# Designing a minibinder against cytochrome b pre-mRNA-processing protein 3

The target is cytochrome b pre-mRNA-processing protein 3 from Parvularculaceae.

Target sequence: MALATLKDRLARAFGHDPEQAAAVDLYTRIVAQAREPAFYTDYGVPDTVEGRYDLLTLHMFLVLRRLKREAGQTKPFAQKLFDVMFRNMDDSLREMGVGDLKVGAKVRGLAEDFYGRLGAYERALDAEGSLDDAISRNVFGEDASPAAPRLAAYTRTADRALGTQAIADLKSGHVTFPDPETTQESMEEPR

Starting binder: VKTSWDELSEEEKRKILKKVREARKKGLFEALQRAREELGNLGASEKEELKFLWDVLFELFFDDD

Computed backbone of the complex, before any changes:
Amino acid sequence: MALATLKDRLARAFGHDPEQAAAVDLYTRIVAQAREPAFYTDYGVPDTVEGRYDLLTLHMFLVLRRLKREAGQTKPFAQKLFDVMFRNMDDSLREMGVGDLKVGAKVRGLAEDFYGRLGAYERALDAEGSLDDAISRNVFGEDASPAAPRLAAYTRTADRALGTQAIADLKSGHVTFPDPETTQESMEEPR
Amino acid sequence: VKTSWDELSEEEKRKILKKVREARKKGLFEALQRAREELGNLGASEKEELKFLWDVLFELFFDDD
């Protein structure tokens, strides 16, 4: 689904409240980054529904982590962002042809899975675990994937970049992520 | 009967979060259902129960104890 179509659908679902519109806009930018082709062509993430969800959840985690550092100002906005993802999970399953009888169980499973990923990634970035291992298991489906270190390096770079971005910009629906093509390559200056 | 997270008092929210935090990875939904039973909070539609779970997961992450 095109990003403009996704944004319009989500905006209609949540009404015209400016802070809610900013949360939809922010979510759409997160989805846009998670769809960057380099993750699938260069980083080895499978170009499947599952691989796209894996990248979406990783990027959602990064933004939620940034907001959480200033929770006193951000908790209501972070809740709105979290709710946009919830609506998108339900919509996506229905678009994939999941029937009404099965959508609930699948949403529950995705929700519990997402929460588990949030915990694993946060422990890893707080130096209480290995980010390579968390990414290997959650994105690549195996222990010690040789692809995990490069995505982990991108993730650390994105975490640092978000750390320098003003909360006011995030609450306006604006976020900047590193370019996956340039932040992961050997950074010998190009000719 | 209260059917959404936002309808709960702060004390009710605290009781639910305490019970769910005590659960292991398996059993989060079951722990949530028990806590809701203690508050008389059952009878919500499946969609309302899923949103309630989602709101609880947000609280667990964002308040991360």
């Amino acid at each position: 689904m095109a990003l403009a179509t996704l944004k319009d659908r989500l905006a209609r679902a949540f009404g015209h409240d400016p802070e809610q519109a900013a949360a939809v806009d922010l979510y759409t930018r997160i989805v846009a980054q998670a769809r960057e082709p380099a993750f699938y062509t260069d980083y080895g993430v499978p170009d499947t529904v599952e691989g796209r969800y894996d990248l979406l959840t990783l990027h959602m985690f990064l933004v939620l982590r940034r907001l959480k550092r200033e929770a006193g100002q951000t908790k209501p906005f972070a809740q709105k962002l979290f709710d946009v993802m919830f609506r998108n999970m339900d919509d996506s399953l229905r678009e994939m042809g999941v029937g009404d009888l099965k959508v609930g169980a699948k949403v529950r499973g995705l929700a519990e899975d997402f929460y588990g990923r949030l915990g694993a990634y946060e422990r890893a970035l707080d130096a209480e675990g290995s980010l390579d291992d968390a990414i290997s298991r959650n994105v690549f489906g195996e222990d010690a994937s040789p692809a995990a270190p490069r995505l982990a390096a991108y993730t650390r770079t994105a975490d640092r970049a978000l750390g320098t971005q003003a909360i006011a910009d995030l609450k306006s629906g604006h976020v900047t992520f590193p370019d996956p093509e340039t932040t992961q390559e050997s950074m010998e200056e190009p000719r | 009967v209260k059917t959404s997270w936002d309808e709960l008092s702060e004390e009710e929210k605290r009781k639910i979060l305490k019970k769910v935090r005590e659960a292991r990875k398996k059993g989060l939904f079951e722990a949530l259902q028990r806590a809701r039973e203690e508050l008389g909070n059952l009878g919500a539609s499946e969609k309302e129960e899923l949103k309630f779970l989602w709101d609880v997961l947000f609280e667990l992450f964002f308040d991360d104890d």

All structures and binding effects here, however plausible, are predictions rather than measurements.

## E46L/F62Y

In binder helix 3, E46 grazes target G104 and R108, while F62 nestles among target L67, K68, A71, K75 and A78. The short version for E46L/F62Y: likely worse binding, so the starting binder remains the current lead.

L46 stays peripheral. Y62 adds hydrogen bonds to target T74 and the backbone of L67 and K68, which may not repay the cost of burying a hydroxyl.

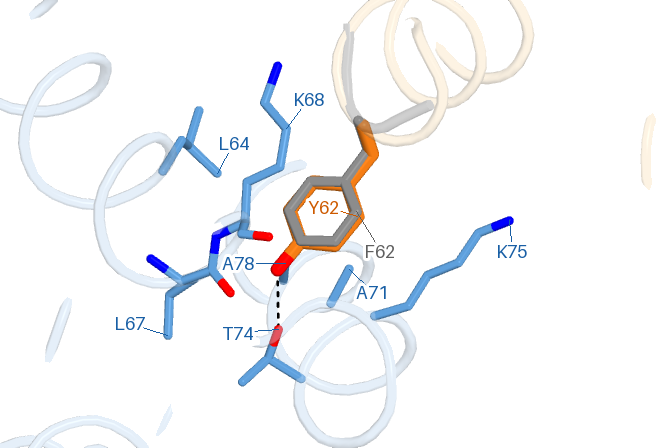
F62Y beside target L67, K68 and T74, with the old side chain gray, the new one orange and target residues blue. Each close-up shows one of several predicted models, with close polar atoms joined by dashes; the discussion ignores those that don't recur across predictions.

## L50P/D63T

In binder helix 3, L50 touches target F86, G104, V107 and R108, and D63 forms a salt bridge with target K75. L50P/D63T gives a likely better binder and becomes the current lead.

P50 keeps those neighbors except R108, and T63 simply rests against K75. Binder R24 gains a hydrogen bond to target Y115, and binder L32 reaches target E112. A subtle repositioning may help, but neither mutation can be credited alone.

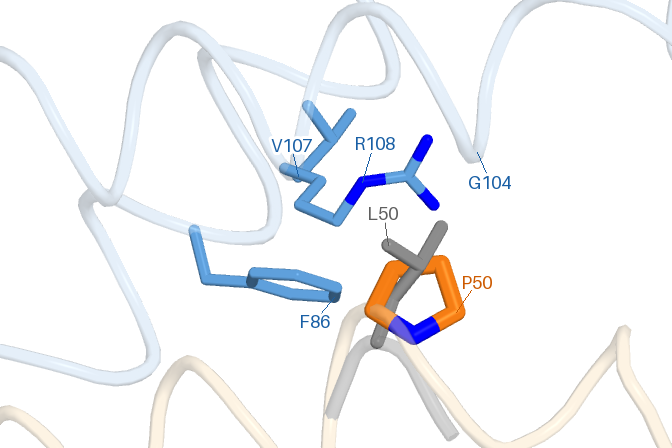
L50P with target F86, G104, V107 and R108.

## F58Y/F61Y

Two helix 3 rings gain hydroxyls. Binder F58 lies against target K75, A78, Q79 and F82, and binder F61 against target L64, K68, Y115, L118 and E122. The predicted outcome is a decline, and the current lead stands.

Y58 hydrogen-bonds to the target backbone at K75 and Q79, and Y61 to target E122. The contacts do not explain the decline, though the site around binder position 58 may prefer a nonpolar ring.

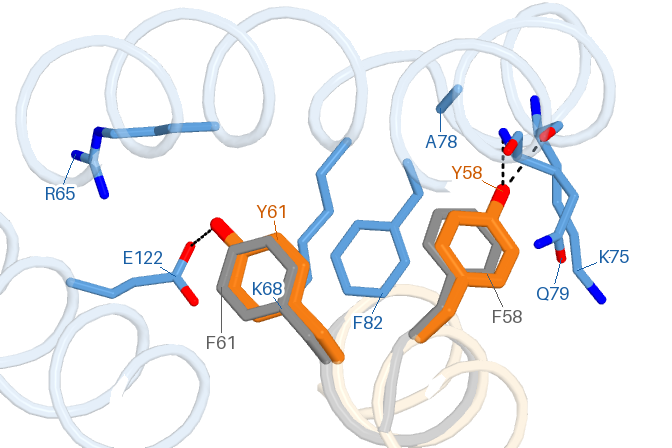
F58Y/F61Y with target K75, Q79, F82 and E122.

## E49F/F61Y

Binder F61 again becomes tyrosine, now alongside a mutation of helix 3 residue E49, which forms a salt bridge with target R108. Relative to the current lead, E49F/F61Y makes the predicted interaction stronger, and both mutations carry forward.

F49 lies against R108, plausibly because an aromatic face suits arginine's flat, charged group. Y61 again bonds to target E122. Its presence here makes F58Y the likelier liability in the previous design.

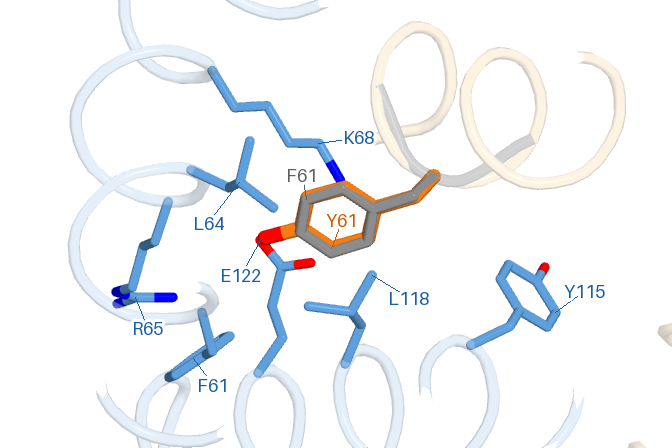
F61Y with target L64, K68, L118 and E122.

## Q33E/F49E

Binder Q33, in helix 2, has no stable target contact, while binder F49 leans on target R108. Q33E/F49E leaves the predicted hold looser, and the current lead stays.

E33 remains out of contact. E49 restores the salt bridge to R108, but binder R36 and L53 lose touch with target E112. This suggests that phenylalanine serves better than glutamate at position 49, although Q33E could contribute.

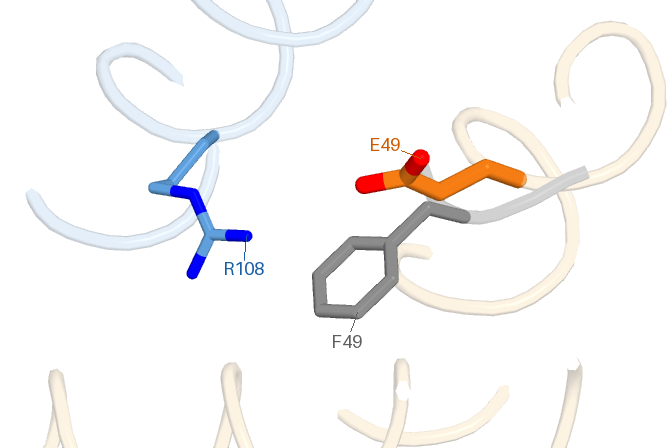
F49E beside target R108.

## L60S/F62L

In binder helix 3, L60 touches target Y115, and F62 fills the pocket between target L67 and A78. The short version for L60S/F62L: likely much worse binding, so neither mutation is kept.

S60 hydrogen-bonds to Y115 but offers little nonpolar surface. L62 no longer reaches target L67 or A71, and probably underfills the pocket.

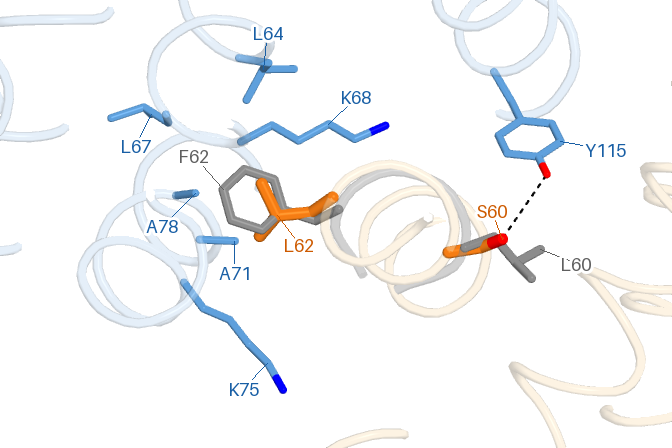
L60S/F62L with target L67, A71, K75 and Y115.

## L60F/F62I

Binder L60, beside target Y115, becomes aromatic, while the pocket-filling binder F62 becomes isoleucine. L60F/F62I is likely a far poorer binder than the current lead and is dropped.

F60 maintains the Y115 contact, but I62 misses target L67 and A78. Losing the ring at position 62 is the feature shared with the previous design, and the likelier cause.

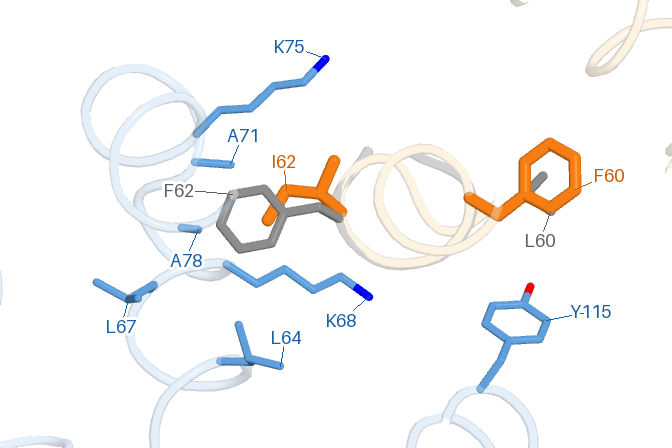
L60F/F62I with target L67, A78 and Y115.

## K51I/D64N

Binder K51, in helix 3, pairs with target D83 and lies against F86. Binder D64, in the tail, makes a backbone hydrogen bond to target K68. The predicted outcome of K51I/D64N is a decline, leaving the current lead in place.

I51 retains F86, and N64 still bonds to K68. The lost salt bridge to D83 is the clearest suspect, since lysine supplies both a nonpolar stem and a charged tip.

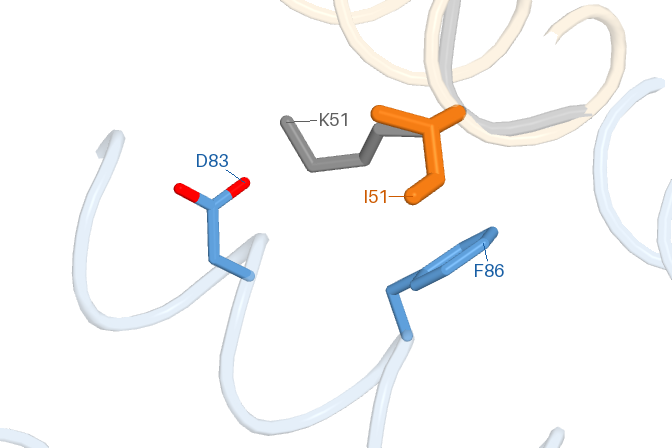
K51I with target D83 and F86.

## F49W/K51G

Binder F49 covers target R108, and binder K51 spans target D83 and F86. Relative to the current lead, F49W/K51G makes the predicted interaction much weaker and is set aside.

W49 finds no consistent contact, while G51 loses D83 and only brushes F86. Glycine may also destabilize helix 3, and either mutation could be costly.

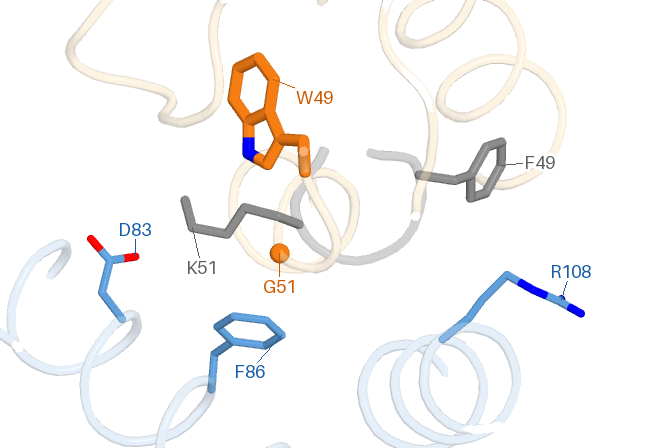
F49W/K51G with target D83, F86 and R108.

## L32Q/P50V

Binder L32, in helix 2, rests on target E112, and binder P50 meets target F86, G104 and V107. L32Q/P50V leaves the predicted hold far looser, so the current lead remains.

Q32 adds a hydrogen bond to the E112 backbone and V50 reaches target R108, while binder D55 loses its bond to target Q79. These changes hardly explain so large a drop, though polar glutamine may suit position 32 poorly.

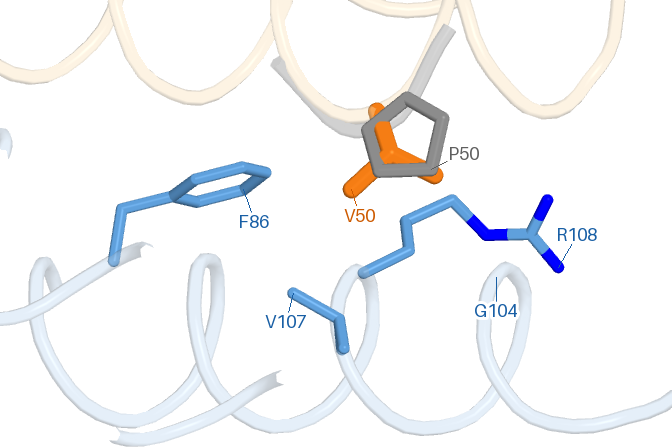
P50V with target F86, G104, V107 and R108.

## R36Q/L53I

Binder R36, in helix 2, forms a salt bridge with target E112. Binder L53, in helix 3, touches target R108 and E112. The short version for R36Q/L53I: likely worse binding, and neither carries forward.

Q36 hydrogen-bonds to R108 instead, and I53 only skims target A111. Binder F49 also loses R108, and binder W54 loses target M89, suggesting that isoleucine's different branching unsettles nearby packing.

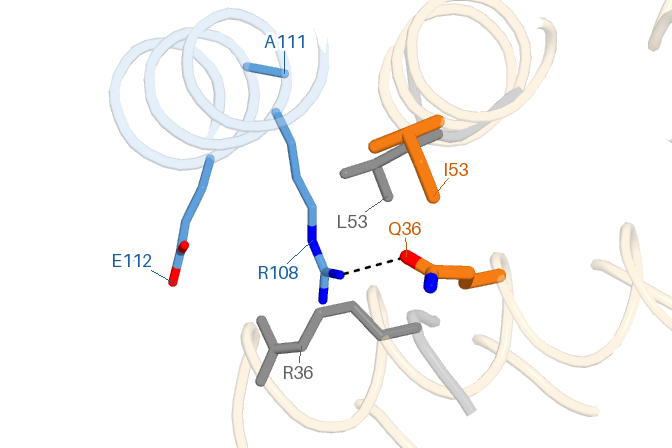
R36Q/L53I with target R108, A111 and E112.

## L28M/Y61F

Binder L28, in helix 2, touches target Y115 and G116, while binder Y61 hydrogen-bonds to target E122. L28M/Y61F is likely a poorer binder than the current lead, which stays.

M28 keeps the same neighbors. The restored phenylalanine touches the target's own F61 but cannot hydrogen-bond to E122. That points to a useful hydroxyl, although methionine's flexibility may also carry a cost.

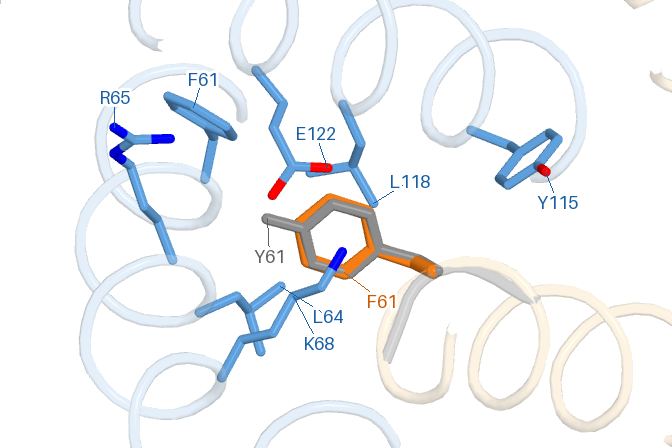
Binder Y61F with target F61, K68, L118 and E122.

## F49Y/F62L

Binder F49 sits against target R108, and binder F62 occupies the pocket by target L67. The predicted outcome of F49Y/F62L is a steep decline, and the current lead is retained.

Y49 preserves the R108 contact, but L62 touches only target K68 and K75. Binder W54 also loses target F114. Each aliphatic replacement at position 62 accompanies a large drop, whatever its partner mutation, which implicates the missing ring.

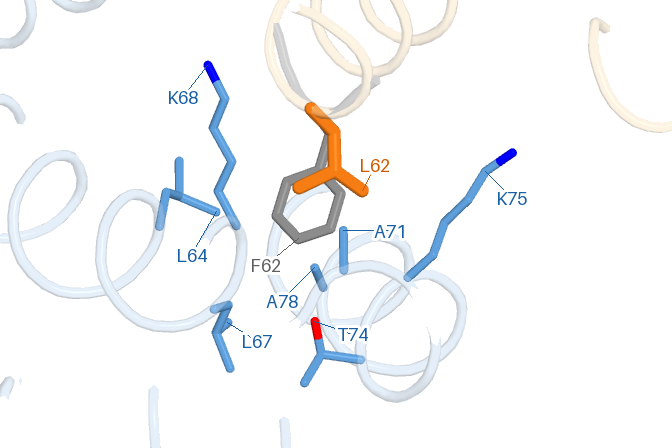
F62L with target L67, K68, A71, K75 and A78.

## L28F/L32I

In binder helix 2, L28 meets target Y115 and G116, and L32 meets target E112. Relative to the current lead, L28F/L32I makes the predicted interaction weaker and is discarded.

F28 trades G116 for E112 while keeping Y115, and I32 still touches E112. The contacts give no clear cause, though the ring may be too bulky at position 28.

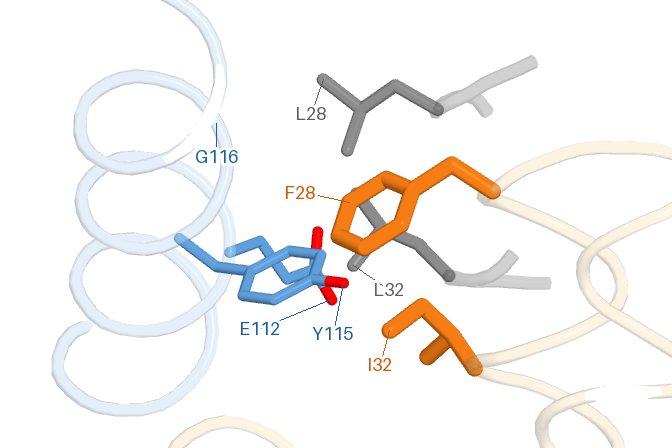
L28F/L32I with target E112, Y115 and G116.

## F29K/L32F

In binder helix 2, F29 has no lasting target contact in the current lead, and L32 rests on target E112. F29K/L32F leaves the predicted hold tighter and becomes the current lead.

K29 also stays clear of the target, while F32 extends across both E112 and Y115. The broader ring may outweigh the loss of binder R36's salt bridge to E112, though lysine in place of an unengaged hydrophobic residue could help too.

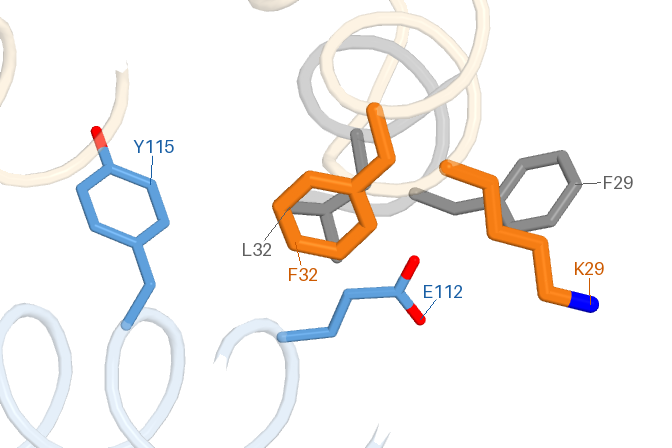
F29K/L32F with target E112 and Y115.

## What the predictions favor

The best design carries F29K/L32F/E49F/L50P/F61Y/D63T. It is predicted to bind far better than the starting binder, with a confidently modelled interface.

Final binder: VKTSWDELSEEEKRKILKKVREARKKGLKEAFQRAREELGNLGASEKEFPKFLWDVLFELYFTDD

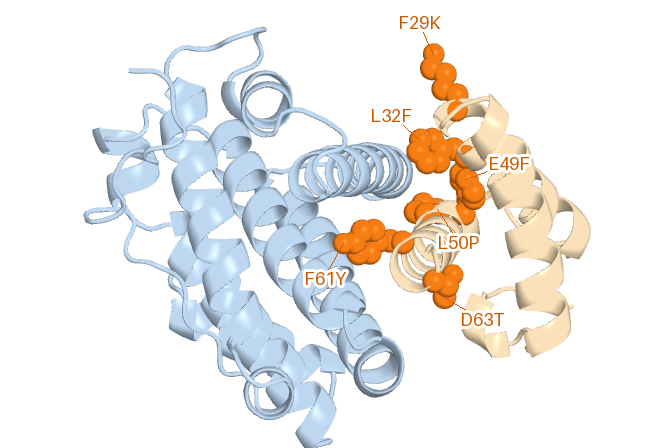
The final complex, with the target pale blue, the binder pale orange and side chains that differ from the start as orange spheres.

The predictions favor a row of aromatic residues along binder helix 3. W54, never mutated, sits among target F82, M85, F86, M89, A111 and F114. Phenylalanine is preferred at binder position 58, beside target F82, and most clearly at 62, in the pocket by target L67. Tyrosine appears to suit position 61, where its hydroxyl reaches target E122.

Around this core, the models favor binder F49 against target R108, a compact P50 by target G104, and K51 paired with target D83. Binder L28, F32, L53, L57 and L60 provide nonpolar cover across target A111, E112 and Y115. Because mutations come in pairs, these individual preferences remain inferences.

The predictions argue against aliphatic residues at binder position 62, losing the lysine at 51, and adding hydroxyls at 58 or 62. An extra hydrogen bond or salt bridge is not enough reason to give up close nonpolar packing on this target.